# Mutating a minibinder against bacterial translation initiation factor 2

Target sequence, from translation initiation factor 2: MKGMLDPEYKESVIGHAEVRNTFKVSKVGTIAGCMVTSGKITRNAEARLVRDGIVVHEGKIDSLKRFKDDAKEVAQGYECGITLVSYTDVREGDVIEAYIMETVER

Starting minibinder, 73 residues: GISEADLDLLEDFVLMIMRMARILRGMSPAERERRFRMYRAAAEELFRDEELRRVVIEEMRKVVERANAADRQ

A model of the two together, with the target as the first chain:
């Protein structure tokens, strides 16, 4: 029992997407029309919303779509539609920074 | 409220609008206006929900205006 530690976690940034358009629909929420500018965005990633270099929101991705299909991931150079769980104040020029939490083994 | 068909159309238009910026770069302002009018007519015909129709049309207009403004630079 001695030496047993709680797992430590680290963030691993996996990609960035620039918000190019927003579609604010009362019954749907806000859809961010994005271009993936580095790495990839995955459906299971957590997201920081960065505006003018400042994190204005941190939360989960609600949906990720590429073309007509739900997507598990979208790579650099492609457009996608992203919604964030319970957050509607996404603006053009915002950057979505996608990251995952990884356990650090000891 | 909003039908599943209107939600599917919204997703189609969102992605088409995202691609418009690249496509419009190679067009004249007159060609951009023609393309906008085609897409506006489609949105007016296809969307039953007034808010979805308005949001999509407004965003398409913004994309055209940005492309025209970029040419003037």
């Amino acid at each position: 029992m001695k030496g047993m530690l709680d797992p430590e976690y680290k963030e691993s940034v996996i990609g960035h997407a620039e918000v190019r358009n927003t579609f604010k629909v009362s019954k749907v929420g806000t859809i961010a029309g994005c271009m993936v500018t580095s790495g990839k965005i995955t459906r299971n990633a957590e997201a920081r919303l960065v505006r003018d270099g400042i994190v204005v929101h941190e939360g989960k991705i609600d949906s990720l779509k590429r073309f007509k299909d739900d997507a598990k991931e979208v790579a650099q150079g492609y457009e996608c539609g992203i919604t964030l769980v319970s957050y509607t104040d996404v603006r053009e020029g915002d950057v979505i920074e996608a990251y995952i939490m990884e356990t650090v083994e000891r | 409220g909003i039908s599943e068909a209107d939600l599917d159309l919204l997703e189609d238009f969102v992605l088409m609008i995202m691609r418009m910026a690249r496509i419009l770069r190679g067009m004249s302002p007159a060609e951009r206006e023609r393309r906008f009018r085609m897409y506006r007519a489609a949105a007016e015909e296809l969307f039953r929900d007034e808010e979805l129709r308005r949001v999509v049309i407004e965003e398409m207009r913004k994309v055209v205006e940005r492309a025209n403004a970029a040419d003037r630079q």

The binder lays helices 1 and 3 across a site made mostly of strands. Target residues Phe23, Val25 and Ile31 form a hydrophobic patch, bordered by a loop carrying Ser26 and Lys27. The target also presents Phe67, the basic Lys65 and Lys68, the polar Asn21, and the acidic Glu79 and Glu92.

All structures and outcomes here come from computation, not from measurement. Each mutant changes the binder and is compared with the baseline, the best design so far.

## p.Leu7Trp

Leu7, in helix 1, only grazes target Val28. With tryptophan here, predicted binding is essentially unchanged. The ring packs against Val28, but the added contact brings no clear benefit, and leucine stays.

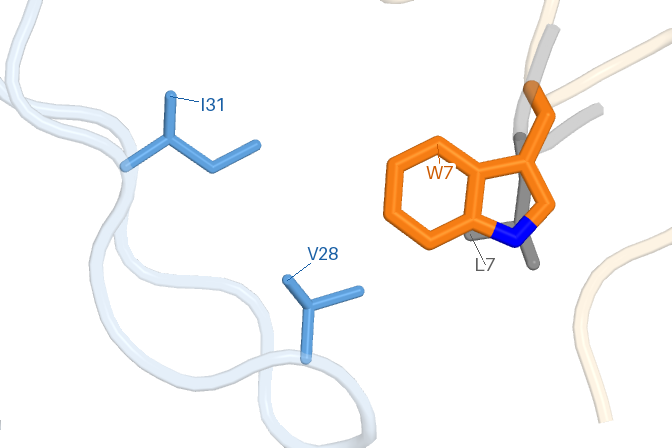
p.Leu7Trp beside target Val28 and Ile31, with the old side chain gray, the new one orange and target residues blue. Here and below, any dashes link polar atoms that lie close in one sampled model; a bond that most other predictions lack is treated as absent in the text.

## p.Val55Asn

Val55, in helix 3, rests on target Phe23 and Val25. Asparagine causes a large predicted loss, and the binder can no longer be placed reliably. A polar amide probably pays to shed water on a patch that offers little hydrogen bonding in return.

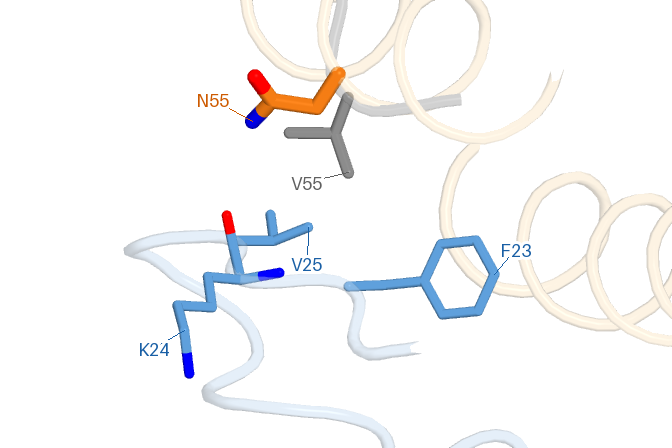
p.Val55Asn overlaid on the baseline pose, near target Phe23, Lys24 and Val25.

## p.Glu51Tyr

Glu51, in helix 3, touches target Val25 and Ser26, hydrogen-bonding to the serine's backbone and side chain. Tyrosine is expected to reduce affinity. The mutant's placement is uncertain, though a bulky ring may fit poorly beside this loop.

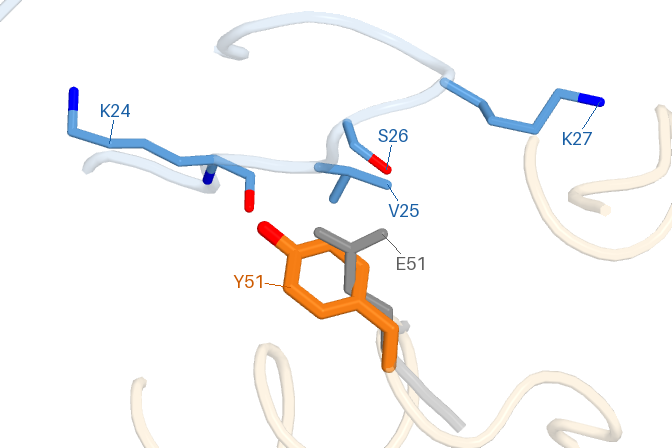
p.Glu51Tyr overlaid on the baseline pose, near target Lys24 through Lys27.

## p.Val63Tyr

Val63, in helix 3, makes only glancing contact with target Asn21. The modelled interface deteriorates sharply with tyrosine, leaving no dependable binding geometry. A position with little contact may still lack room for a ring.

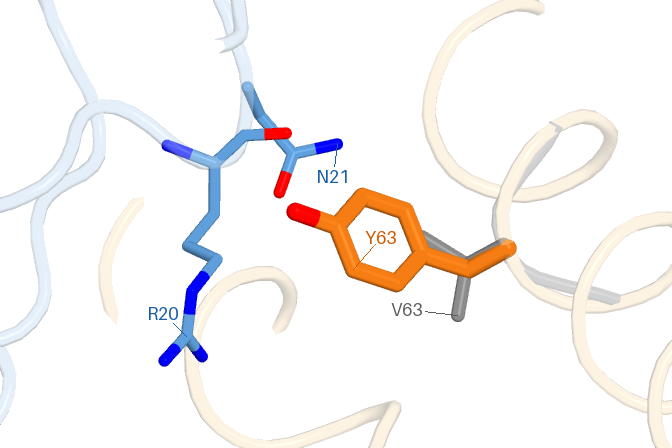
p.Val63Tyr overlaid on the baseline pose, near target Arg20 and Asn21.

## p.Asp12Glu

Asp12, in helix 1, lies against target Lys68. Glutamate is expected to enhance affinity, and this mutant becomes the baseline. Glu12 touches the same lysine, so the contacts do not explain the gain. Its extra methylene may let the negative charge sit more comfortably near the positive one.

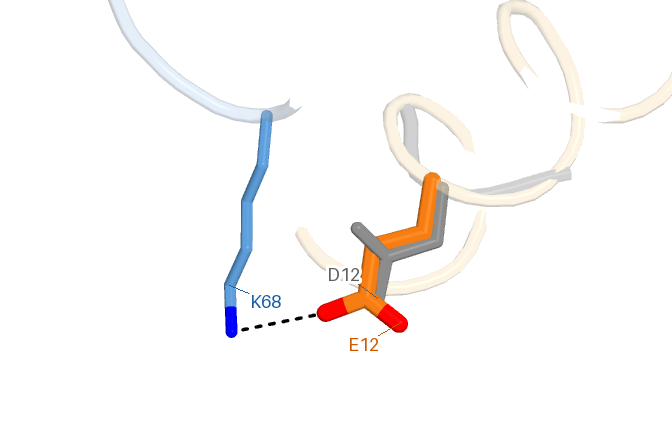
p.Asp12Glu beside target Lys68.

## p.Arg19Leu

Arg19, in helix 1, leans on target Phe67. Predicted binding is reduced with leucine, which loses Phe67 and merely brushes target Glu79. Although hydrophobic, it seems too short to reach the aromatic ring.

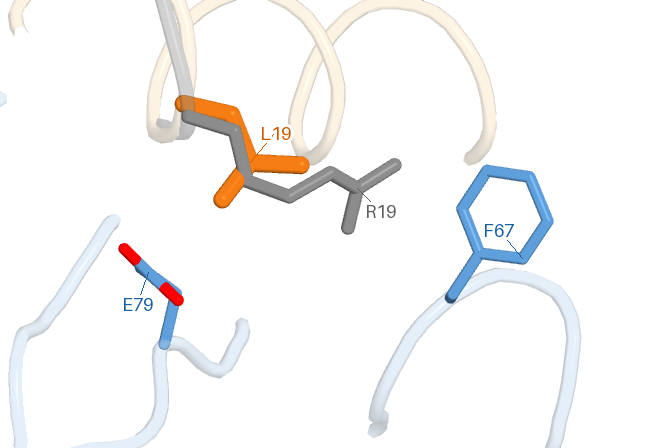
p.Arg19Leu with target Phe67 and Glu79.

## p.Ile2Trp

Ile2, in the binder's opening loop, packs against target Lys27. Tryptophan brings a large predicted loss. No trustworthy pose emerges, but the indole may be too bulky for the spot where these loops meet.

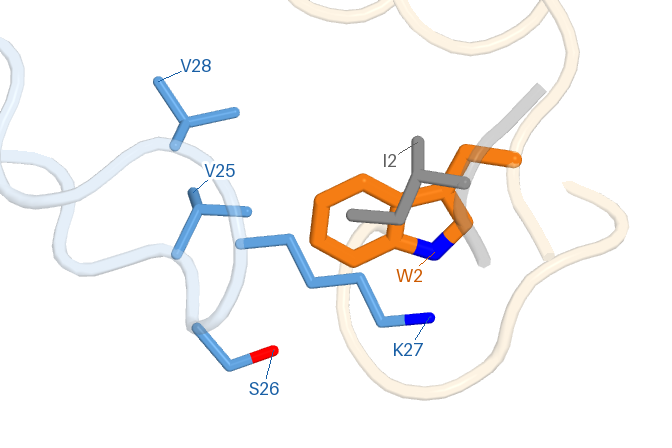
p.Ile2Trp near target Val25 through Val28.

## p.Glu51Met

Methionine replaces the helix 3 glutamate that hydrogen-bonds to target Ser26. The modelled interface deteriorates severely, and the binder's position becomes uncertain. Methionine cannot reproduce the carboxylate's hydrogen bonds, which may matter on this baseline.

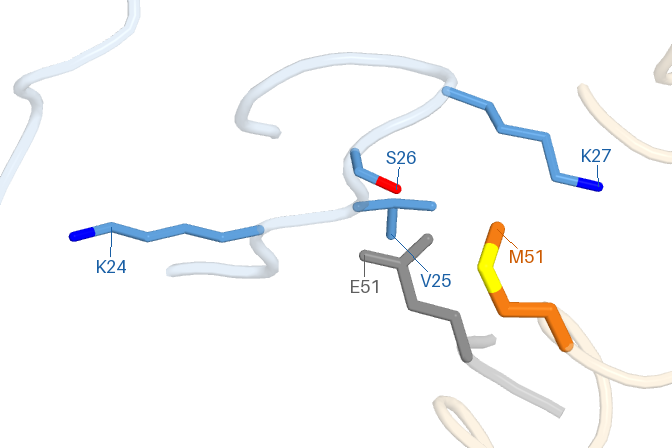
p.Glu51Met near target Lys24 through Lys27.

## p.Leu10Arg

Leu10, in helix 1, sits against target Ile31. Arginine is expected to reduce affinity greatly. The complex has no reliable arrangement, plausibly because a charge now faces the hydrophobic patch.

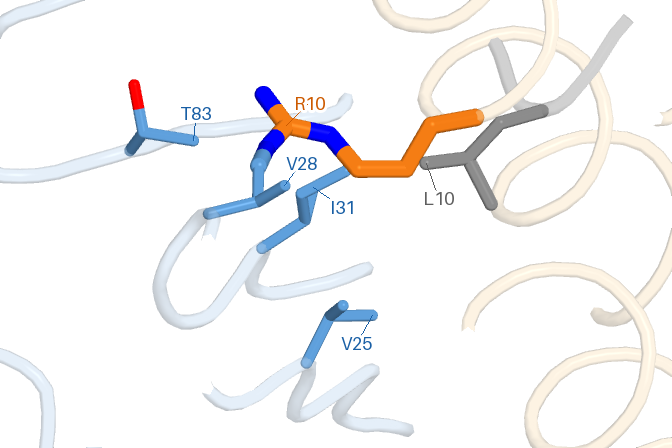
p.Leu10Arg with target Val25, Val28, Ile31 and Thr83.

## p.Lys62Asn

In the baseline, Lys62 of helix 3 forms a salt bridge with target Glu92. Asparagine gives a predicted loss. It holds no lasting target contact, presumably being too short and lacking the charge. Binder Leu15 and Met18 also lose some packing.

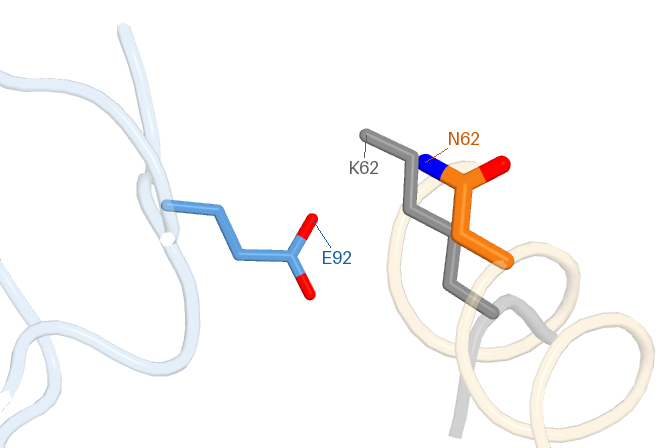
p.Lys62Asn beside target Glu92.

## p.Arg66Asp

Binder Arg66, in helix 3, pairs with target Glu92 and hydrogen-bonds to target Asn21 and the Arg20 backbone. With aspartate, predicted binding is greatly reduced. Those interactions vanish, and a negative charge sits near Glu92, probably turning attraction into repulsion.

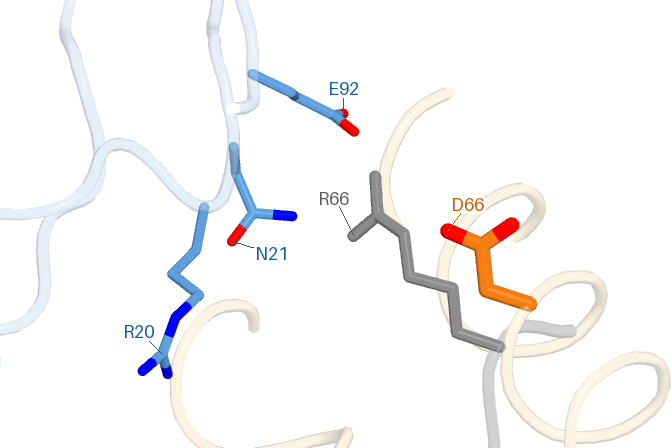
p.Arg66Asp with target Arg20, Asn21 and Glu92.

## p.Ile2Ala

Alanine replaces the loop isoleucine that rests on target Lys27. The modelled interface deteriorates. A backbone hydrogen bond to Lys27 replaces the packing, and binder Val55 loses target Val25. Taken with the tryptophan mutant, this suggests that a medium-sized side chain fits best.

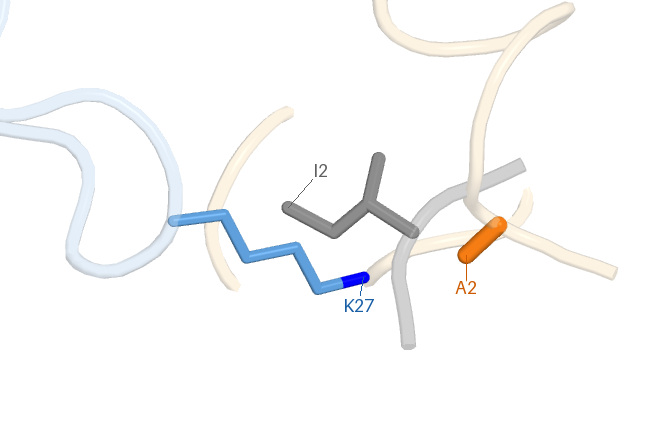
p.Ile2Ala beside target Lys27, with the old binder overlaid on the new pose.

## p.Leu10Lys

Lysine takes the place of the helix 1 leucine touching target Ile31. The predicted loss is large, with no well-defined binding mode. Lysine and arginine fare alike, suggesting that this nonpolar surface tolerates a positive charge poorly.

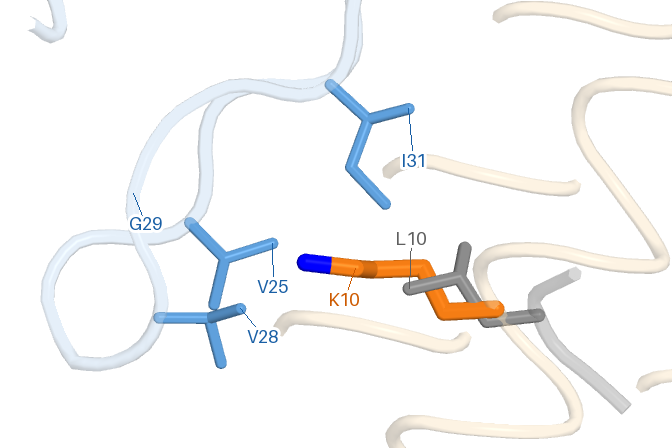
p.Leu10Lys with target Val25, Val28, Gly29 and Ile31.

## p.Arg66Glu

Glutamate replaces the helix 3 arginine that engages target Arg20, Asn21 and Glu92. This is expected to reduce affinity sharply. Like aspartate, it gives up those bonds and brings a like charge near Glu92, while binder Met18 loses target Asn21. Extra length apparently cannot offset the reversed charge.

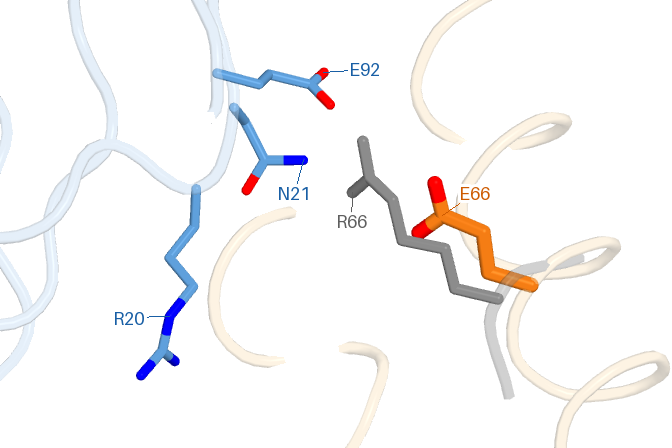
p.Arg66Glu with target Arg20, Asn21 and Glu92.

## p.Val55Phe

Phenylalanine replaces the helix 3 valine lying on target Phe23 and Val25. Predicted binding is reduced. The ring keeps both partners and adds target Lys24, and new packing appears elsewhere. However, binder Glu51 loses its packing against target Val25 and Ser26, along with its bond to the Ser26 backbone. The larger residue seems to gain contacts at its neighbor's expense.

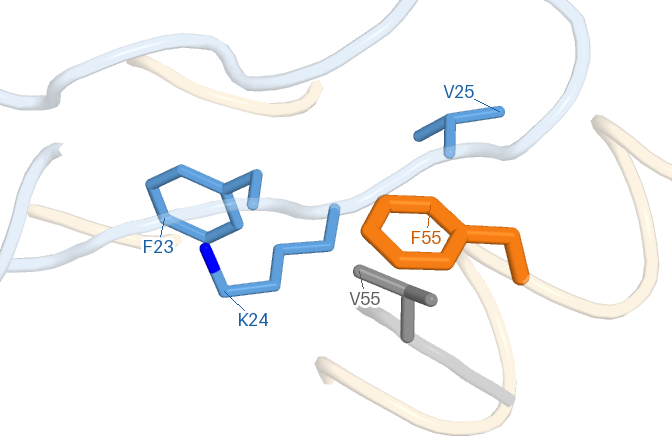
p.Val55Phe with target Phe23, Lys24 and Val25.

## p.Glu11Trp

Glu11, in helix 1, lies against target Lys65 and forms a salt bridge with it. Tryptophan produces a large predicted gain and joins Glu12 in the baseline.

The salt bridge is gone, but the indole spreads across target Ile31, Ser63, Lys65, Lys68, Gly81 and Thr83. Because glycine has no side chain, Gly81 probably leaves a shallow hollow that a flat ring can fill. Nearby, binder Asp8 now touches target Lys68, while binder Glu12 reaches target Phe67 and hydrogen-bonds to the Lys68 backbone.

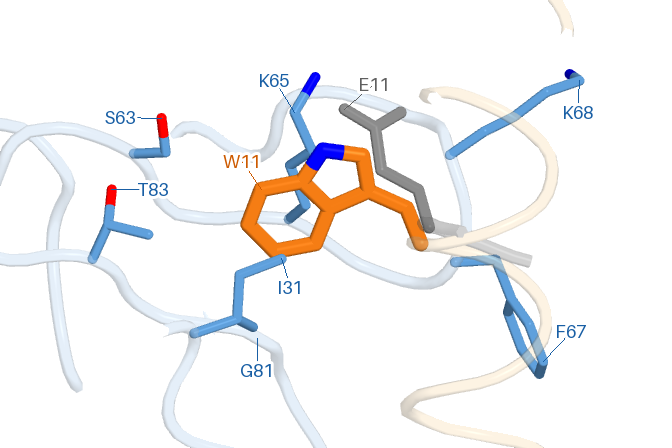
p.Glu11Trp with target Ile31, Ser63, Lys65, Phe67, Lys68, Gly81 and Thr83.

## p.Glu51Leu

Glu51 of helix 3 still touches target Val25 and hydrogen-bonds to Ser26. Leucine leaves predicted binding about the same and is not kept. It makes no consistent target contact, so the glutamate's bonds look dispensable here. Binder Trp11 may now compensate, but tyrosine and methionine were tried on earlier baselines, so side chain and background cannot be separated.

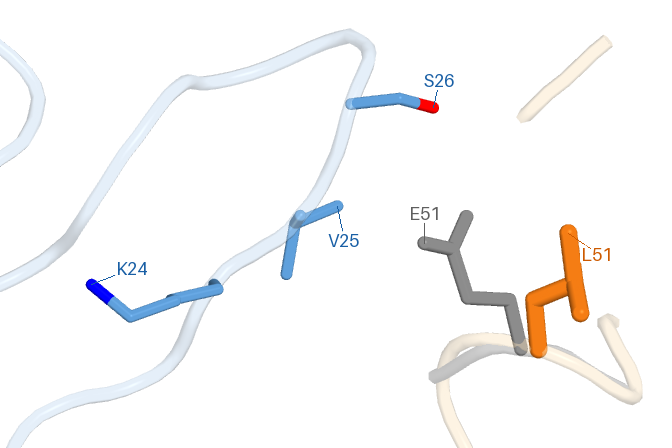
p.Glu51Leu near target Lys24, Val25 and Ser26.

## p.Arg22His

Arg22, in helix 1, forms a salt bridge with target Glu79. The modelled interface holds roughly level with histidine, and arginine stays. His22 has no stable target partner, suggesting that the bridge adds little, perhaps because water competes for both charges.

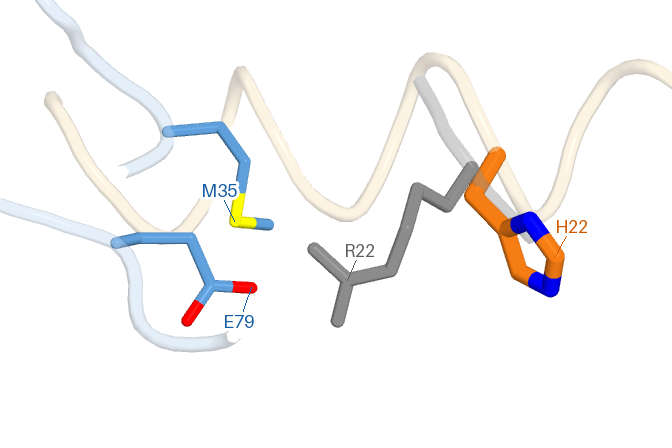
p.Arg22His near target Met35 and Glu79.

## p.Glu59Asn

Glu59, in helix 3, touches target Asn21 and Phe23, hydrogen-bonds to Asn21, and sits near target Glu92. With asparagine the modelled interface improves, and the mutation is kept.

Asn59 preserves the Asn21 and Phe23 interactions and adds a hydrogen bond to the target's Thr22 backbone. Its neutral amide probably also relieves repulsion from Glu92. Around it, binder Lys62 packs against Glu92, binder Arg66 gains a hydrogen bond to Asn21, and binder Met18 trades target Arg20 for Phe23.

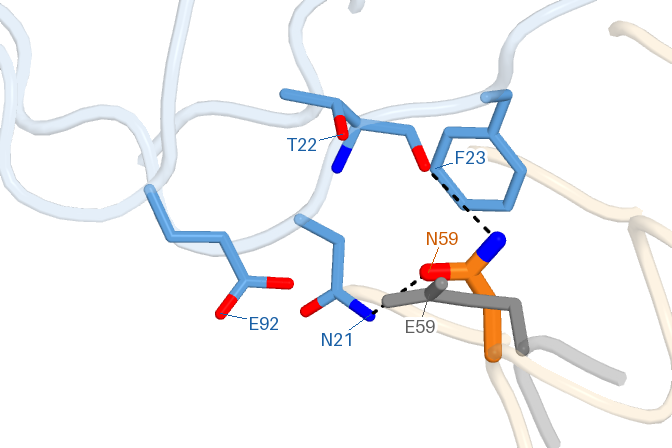
p.Glu59Asn with target Asn21, Thr22, Phe23 and Glu92.

## p.Glu11Trp + p.Asp12Glu + p.Glu59Asn

The best design carries these three mutations, and its predicted binding is greatly improved over the start, with a confidently modelled interface.

Final sequence: GISEADLDLLWEFVLMIMRMARILRGMSPAERERRFRMYRAAAEELFRDEELRRVVIENMRKVVERANAADRQ

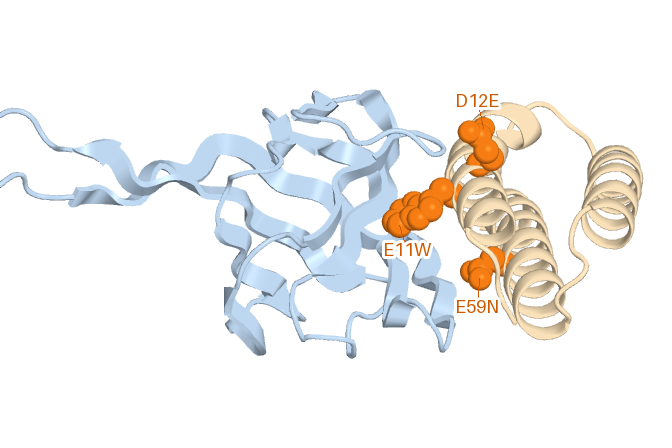
The final complex, with the target pale blue, the binder pale orange and side chains that differ from the start as orange spheres.

## What this target wants from a binder

The predictions favor a hydrophobic center, with binder Leu10, Val14, Ile17, Met18, Leu52 and Val55 covering target Phe23, Val25 and Ile31. On helix 1, they favor tryptophan at 11 over target Gly81, glutamate at 12, and arginine at 19 reaching target Phe67. On helix 3, they favor a neutral hydrogen-bonding residue at 59 and long, positive side chains at 62 and 66 facing target Glu92.

The changes to avoid, by these predictions, are positive charge at binder position 10, acids at 66, a polar or oversized residue at 55, a bulky ring at 63, and a much larger or smaller residue at 2. Positions 7 and 22 each tolerate the one substitution tried, while tolerance at 51 may depend on the rest of the interface.